Fitting an antibody to a helical surface of a DUF3791 protein

The site on this bacterial DUF3791 domain-containing protein posed a problem of mixed chemistry. Its helices carried leucines and aromatic rings among acidic side chains, lysines and small serines, with glycine-containing loops alongside. An antibody Fv had to cover the nonpolar surface without burying polar groups that lacked a partner.

Target sequence: MSVLSFKTFCIENYAEHCDKNSCDVYELFASSGLLKHLQDDYGDLHGMGKEFLMDYFDKWLSGGAK

Starting Fv: VH: EVQLVQSGAEVKKPGESLKISCKGSGYTFTSYIIGWVRQMPGKGLEWMGIIFAAGDYARYSPSFQGQVTISADKSISTAYLQWSSLKASDTAMYYCARIPILITPKDSTVYWGQGTLVTVSS VL: QSVLTQPPSVSGAPGQRVTISCTGSSSNIGGGFSVHWYQQLPGTAPKLLIYGNNQRPSGVPDRFSGSKSGTSASLAITGLQSEDEADYYCQSFDSSLTAYVFGGGTKLTVL

Modelled complex:
Amino acid sequence: MSVLSFKTFCIENYAEHCDKNSCDVYELFASSGLLKHLQDDYGDLHGMGKEFLMDYFDKWLSGGAK
Amino acid sequence: EVQLVQSGAEVKKPGESLKISCKGSGYTFTSYIIGWVRQMPGKGLEWMGIIFAAGDYARYSPSFQGQVTISADKSISTAYLQWSSLKASDTAMYYCARIPILITPKDSTVYWGQGTLVTVSS
Amino acid sequence: QSVLTQPPSVSGAPGQRVTISCTGSSSNIGGGFSVHWYQQLPGTAPKLLIYGNNQRPSGVPDRFSGSKSGTSASLAITGLQSEDEADYYCQSFDSSLTAYVFGGGTKLTVL
Repeated sequence: MSVLSFKTFCIENYAEHCDKNSCDVYELFASSGLLKHLQDDYGDLHGMGKEFLMDYFDKWLSGGAK
Repeated sequence: EVQLVQSGAEVKKPGESLKISCKGSGYTFTSYIIGWVRQMPGKGLEWMGIIFAAGDYARYSPSFQGQVTISADKSISTAYLQWSSLKASDTAMYYCARIPILITPKDSTVYWGQGTLVTVSS
Repeated sequence: QSVLTQPPSVSGAPGQRVTISCTGSSSNIGGGFSVHWYQQLPGTAPKLLIYGNNQRPSGVPDRFSGSKSGTSASLAITGLQSEDEADYYCQSFDSSLTAYVFGGGTKLTVL
């Protein structure tokens, strides 16, 4: 899976997870630094399960600094 | 009740530093975005930037990148907007706004501070 | 110069319908990013009027409505009242700037 495909996967699944459209999620991921985090830490993150990632994103967005 | 209370009006001279504040109450400060908006006299609204209140991550509109610093102190539920060297063109009203991270039917409102008037003149 | 273009002013008589346009580009409204609308009454802070293109926050009357098509959005106000006299701003996200952007604002005058 490429980094681009991984980002797309994360955005689309999180949109489904939150019942939001993908553009609103992209906006949120870009504005929060999470999109950059997915790029920078792809090696550690892309092997994680979908349910883990959705919970991880919920925590990232509510907590900000980790 | 959700409130954002901003620091009082400022009269400054060019070259002086300034840090204005936006204190939130009545909600969990770290669960929201704080944005800063400038309104020059007789002009429209301009986004300056945002910060995720729980963290250190601030994002600036391009025209404000490097011009101001946005920060937060979550221990006192306060966001800040800061200049190292004011210019006369910084004369404006400055608003803070609390923005939901995820809009829901129960949490869809943006709350605004009362504004801080900054006047920069010789 | 605003990334989102609004007419500088519109006017209408009490009871009438007015619309306020908001024209963007493929990097914002045309890219699928939501449009939000703010009302700013004279001498006050802005207030969210419409979010997510066409949704009203609690407490906003249903005579305010929003729509989006292509690269443009529109705010409609029906049953115009004197207290609707205010400045109105559209807002969206711009992906090329990676930033929130406002329209230039529209002054609504109630005749």

All structures and binding outcomes were computational estimates, and none was measured. The prefixes H: and L: mark the antibody's heavy and light chains, each numbered sequentially, and residues without a prefix belong to the target. Each mutant was made from the best design so far, called the reference, and compared with it.

In the starting model, the heavy chain covered Leu28, Ser31, Ser32 and Leu61, and the backbone of H:Ile103 formed a hydrogen bond to Lys20. The light chain lay against Cys23, Tyr26 and Glu27, with hydrogen bonds to Asp24 and Glu27.

Introducing H:Tyr57→Gln was predicted to lower binding. In CDR-H2, the tyrosine had rested on Ser32 and Gly33, small residues that let a flat ring approach the backbone. The flexible amide may have covered them less well, but the mutant could not be placed reliably on the target.

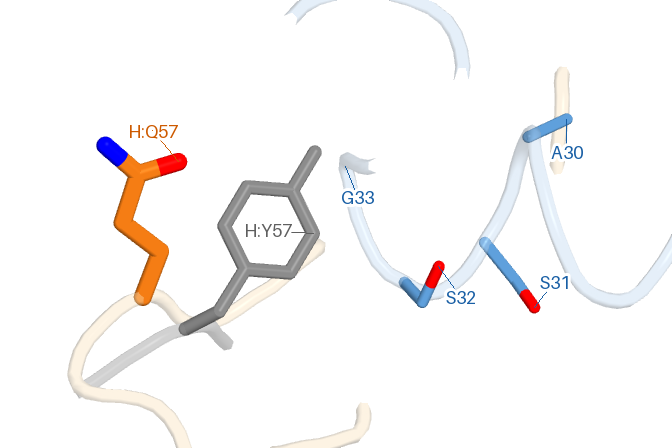
H:Tyr57→Gln near Ser31, Ser32 and Gly33, with the old side chain gray, the new one orange and target residues blue. Throughout, dashed lines are the polar contacts of just the one model drawn; the discussion ignores those that don't recur across predictions.

H:Tyr57→Ser was expected to weaken the complex. Serine kept a hydroxyl but was probably too short to replace the ring against Ser32 and Gly33. Again no dependable bound structure emerged, and tyrosine stayed.

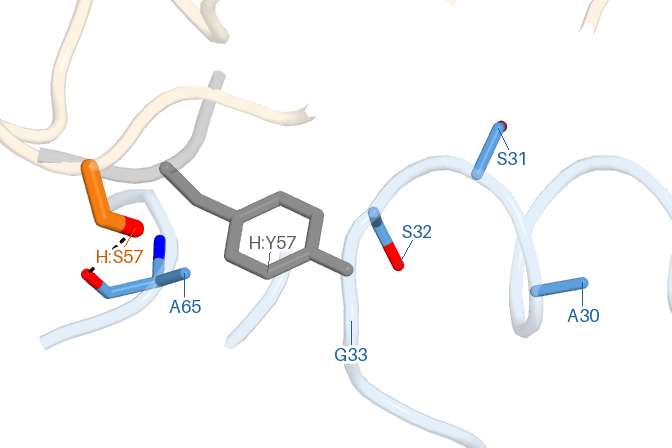
H:Tyr57→Ser beside Ala30, Ser31, Ser32, Gly33 and Ala65.

The L:Gly32→Tyr mutant looked like a worse binder than the reference in the prediction. This CDR-L1 glycine had only grazed Cys23. A large ring may have crowded the site, or the loop may have needed glycine's backbone freedom, but the mutant's placement was too uncertain to tell.

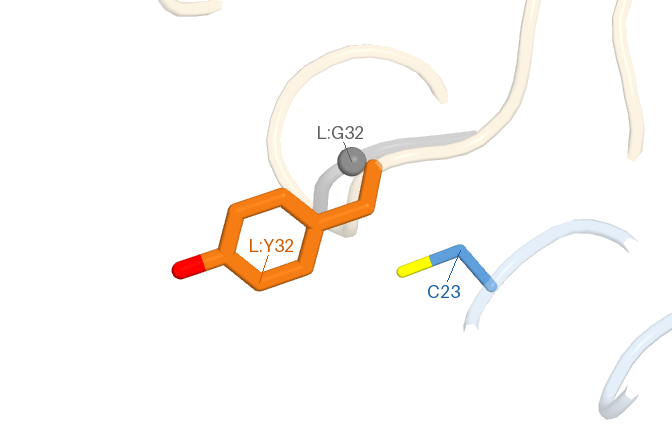
L:Gly32→Tyr near Cys23, with the mutant laid onto the reference pose.

H:Thr30→Ser was classed as roughly neutral for predicted affinity. Both side chains in CDR-H1 merely brushed Ser62, suggesting that threonine's extra methyl group contributed little. The starting design remained the reference.

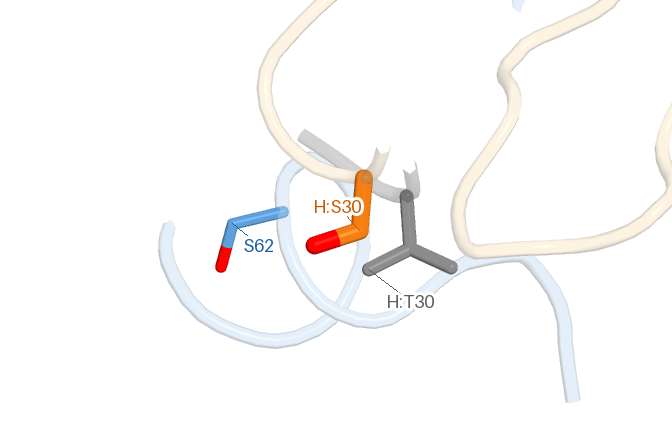
H:Thr30→Ser beside Ser62.

Introducing H:Gly55→Gln raised predicted binding. The CDR-H2 glycine had scarcely reached Gly63, whereas glutamine lay against Trp60 and formed a hydrogen bond to its backbone. Its length and terminal amide apparently suited a helix end, where backbone groups often lack partners. This mutant became the reference.

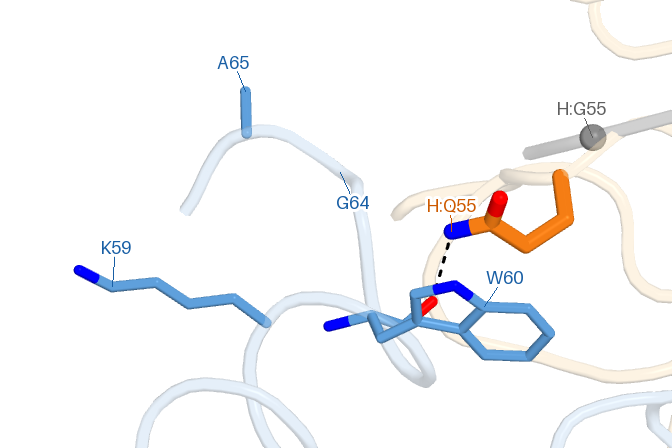
H:Gly55→Gln with Lys59, Trp60, Gly64 and Ala65.

H:Tyr57→Phe was expected to leave the complex about as stable as before. Phenylalanine covered Ser32 and Gly33 just as tyrosine had, which implied that the hydroxyl was dispensable. The swap was not carried forward.

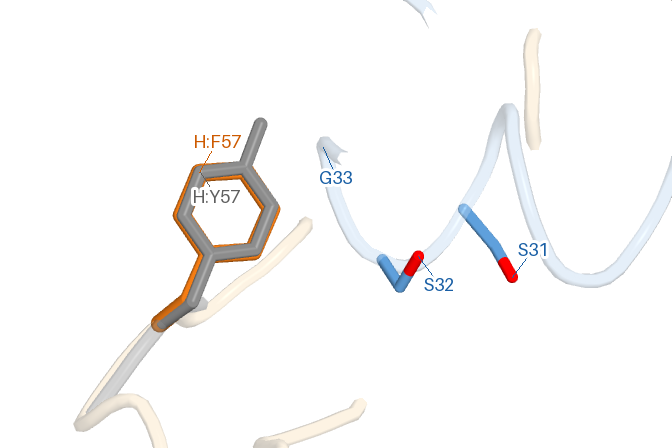
H:Tyr57→Phe beside Ser31, Ser32 and Gly33.

The mutant combining L:Phe93→Arg and L:Tyr100→Phe looked like a far worse binder in the calculation. In CDR-L3, L:Phe93 had lain against Tyr26 and Glu27, while L:Tyr100 had both touched Glu27 and formed a hydrogen bond to it. The swaps put a charge in place of a ring and removed a hydrogen-bond donor. No reliable complex was obtained, and the loss could not be divided between them.

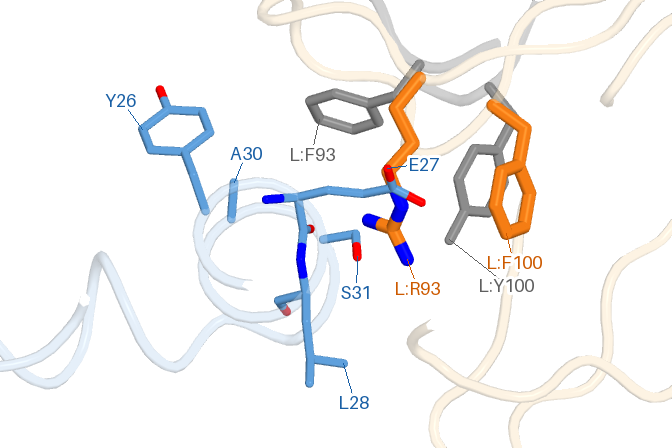
L:Phe93→Arg and L:Tyr100→Phe near Tyr26 and Glu27, with the mutant laid onto the reference pose.

L:Phe33→Asn was predicted to be affinity-reducing. The CDR-L1 ring had spanned Cys23, Tyr26 and Glu27, but asparagine made only glancing contact with Cys23, Asp24 and Glu27. Elsewhere, H:Arg59 lost its contact with Ser31. A small polar group seemed a poor replacement for the broad nonpolar face, and phenylalanine was retained.

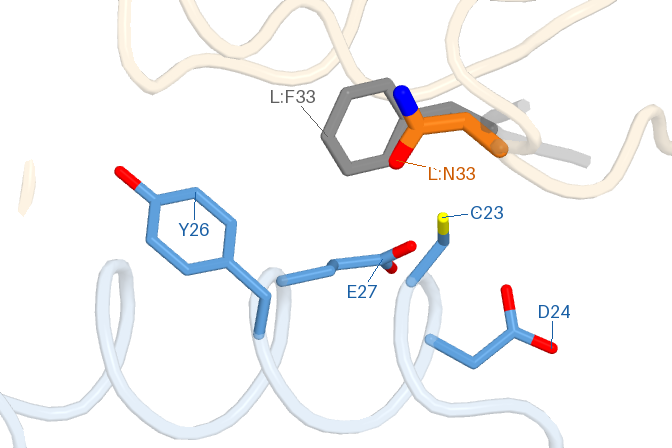
L:Phe33→Asn with Cys23, Asp24, Tyr26 and Glu27.

Introducing L:Ser95→Met left predicted binding essentially intact. Like the serine in CDR-L3, methionine only skimmed Tyr26, so the longer side chain apparently found no further surface to cover. The reference was unchanged.

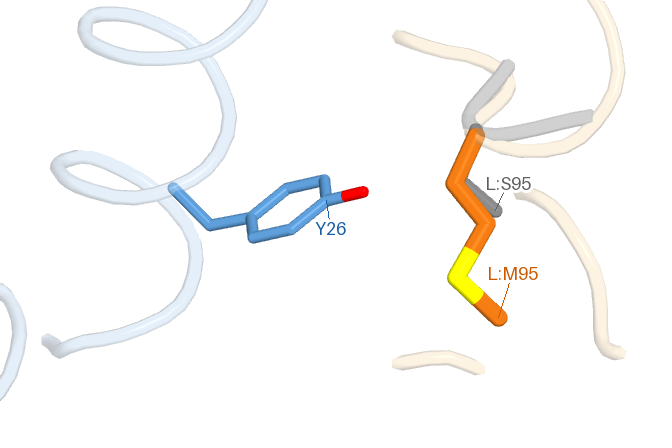
L:Ser95→Met beside Tyr26.

Together, H:Thr30→Val and H:Tyr57→Glu were expected to make little difference to the strength of the complex. Valine gave up threonine's faint contacts with Ser62 and Ala65, and glutamate kept contact with Gly33 but not Ser32. Their neighbours changed partners: H:Ile33 and H:Ile50 met Ser31, H:Arg59 left it, and H:Phe52 exchanged Leu28 and Ser31 for Leu61. This rearrangement may have offset the missing ring, which was evidently not essential in this setting. Neither swap was kept.

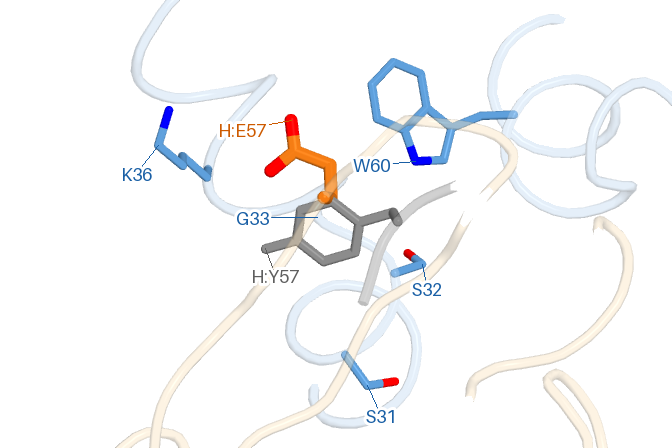
H:Tyr57→Glu with Ser31, Ser32, Gly33, Lys36 and Trp60.

As modelled, the L:Phe93→Ile mutant looked like a far worse binder than the reference. Isoleucine preserved nonpolar character, so the original fit against Tyr26 and Glu27 probably depended on size or shape as well. No trustworthy pose was available to confirm this.

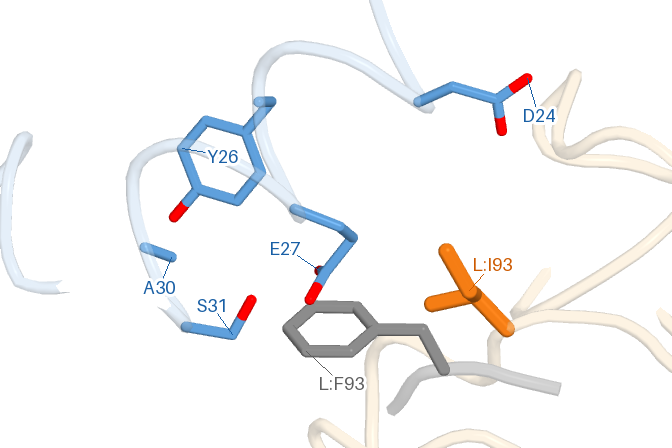
L:Phe93→Ile near Tyr26, Glu27 and Ala30.

The pair H:Ser31→Met and H:Ile101→Leu was computed to be affinity-enhancing. In CDR-H1, serine had hardly touched Ser62 and Ala65, whereas methionine lay along Ala65 and Lys66. In CDR-H3, the reference's isoleucine had contacted only Leu28, while leucine, which branches farther from the backbone, also reached Leu61. In addition, H:Thr30 gained a hydrogen bond to the Ser62 backbone, and H:Leu102 met Asp24. Fuller packing was a plausible cause, though neither swap was tested alone. Both entered the reference.

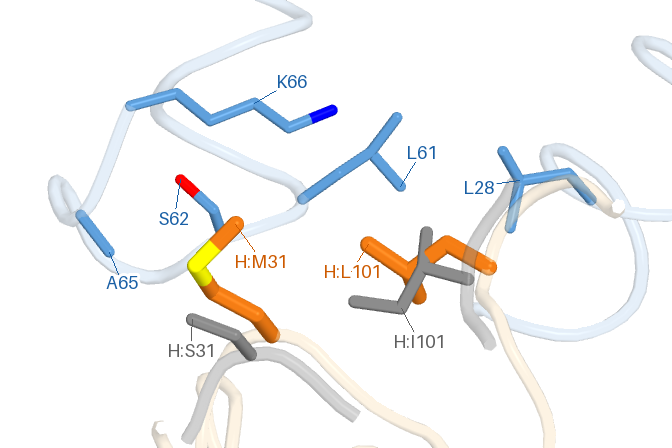
H:Ser31→Met and H:Ile101→Leu with Leu28, Leu61, Ser62, Ala65 and Lys66.

Introducing H:Gln55→Tyr with L:Ser34→Arg sharply lowered predicted binding. In the reference, the glutamine had formed hydrogen bonds to the backbones of Trp60 and Leu61, and the CDR-L1 serine had formed one to Asp24. Bulkier replacements could have disrupted either site, even though arginine's charge complemented the aspartate. The mutant had no well-defined pose, so the cause remained unresolved, and both swaps were dropped.

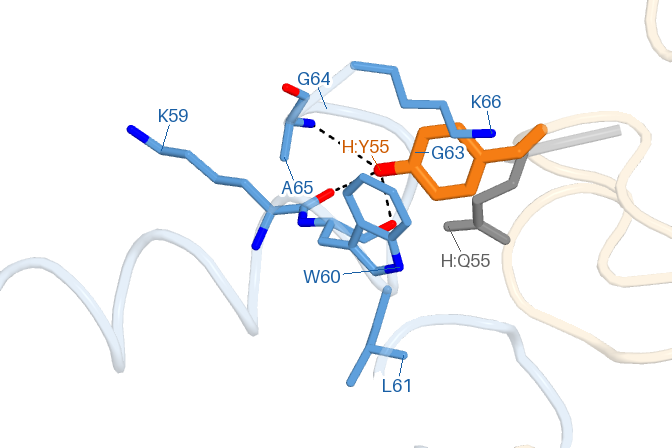
H:Gln55→Tyr near Trp60, Leu61, Gly63 and Ala65.

L:Phe93→His was expected to weaken the complex greatly. Histidine offered Tyr26 and Glu27 a flat ring, but a smaller and more polar one, and the mutant could not be positioned with confidence. Taken with the other replacements here, this suggested a need for a side chain both aromatic and nonpolar.

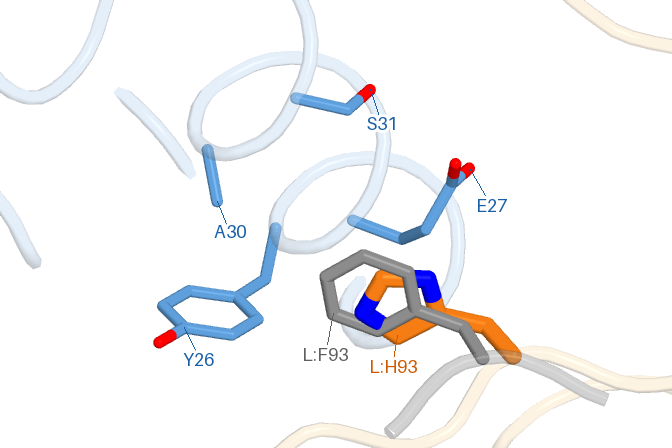
L:Phe93→His with Tyr26, Glu27, Ala30 and Ser31.

The H:Ile33→Phe mutant looked like a far better binder than the reference in the prediction. The CDR-H1 isoleucine had made no consistent contact, whereas phenylalanine reached Leu28, Ser31 and Ser32, apparently filling a gap over the helix. H:Ile50 also gained contact with Ser31 and H:Phe52 with Leu61, and H:Gln55 formed a hydrogen bond to the Ala65 backbone. These gains seemed to outweigh the loss of H:Thr30's hydrogen bond and of H:Met31's contacts with Ala65 and Lys66. The swap was kept.

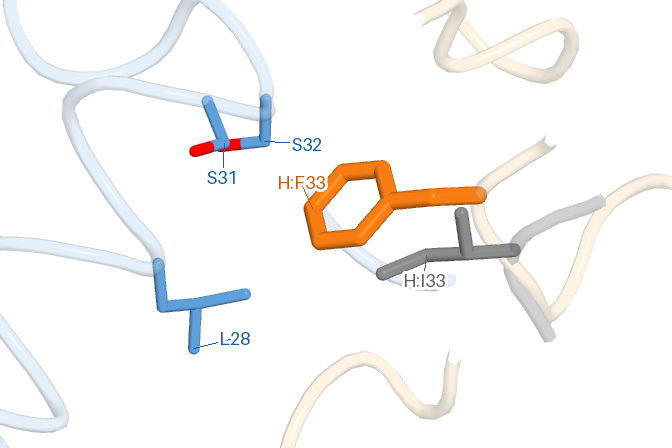
H:Ile33→Phe with Leu28, Ser31 and Ser32.

The best design overall thus carried H:Ser31→Met, H:Ile33→Phe, H:Gly55→Gln and H:Ile101→Leu, with the light chain unchanged. It was predicted to bind far better than the start, and its interface was modelled with confidence.

Final Fv: VH: EVQLVQSGAEVKKPGESLKISCKGSGYTFTMYFIGWVRQMPGKGLEWMGIIFAAQDYARYSPSFQGQVTISADKSISTAYLQWSSLKASDTAMYYCARIPLLITPKDSTVYWGQGTLVTVSS VL: QSVLTQPPSVSGAPGQRVTISCTGSSSNIGGGFSVHWYQQLPGTAPKLLIYGNNQRPSGVPDRFSGSKSGTSASLAITGLQSEDEADYYCQSFDSSLTAYVFGGGTKLTVL

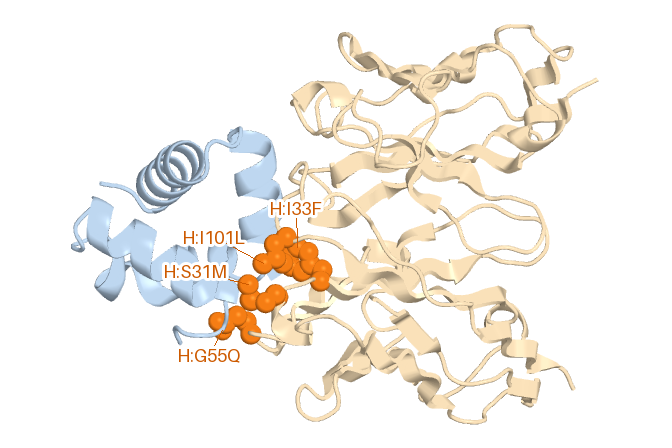
The final complex, with the target pale blue, the binder pale orange and side chains that differ from the start as orange spheres.

On the heavy chain, the predictions favored nonpolar cover over Leu28, Ser31, Ser32 and Leu61, supplied by H:Phe33 together with H:Ile50, H:Phe52, H:Leu101 and H:Leu102. H:Met31 and H:Leu101 were supported only as a pair. The predictions also favored the long amide of H:Gln55 at the backbone around Trp60, and the nonpolar rings of L:Phe33 and L:Phe93 beside Tyr26. Hydrogen bonds from L:Tyr100 to Glu27 and from the H:Ile103 backbone to Lys20 persisted, although their separate worth was untested.

The predictions argued most consistently against replacing L:Phe93. They also disfavored a small polar residue in place of L:Phe33, a large ring in place of L:Gly32, and enlarging H:Gln55 and L:Ser34 together. For H:Tyr57, a ring with or without its hydroxyl was the safer choice: glutamine and serine lowered predicted binding, while glutamate was tolerated in a mutant with other changes.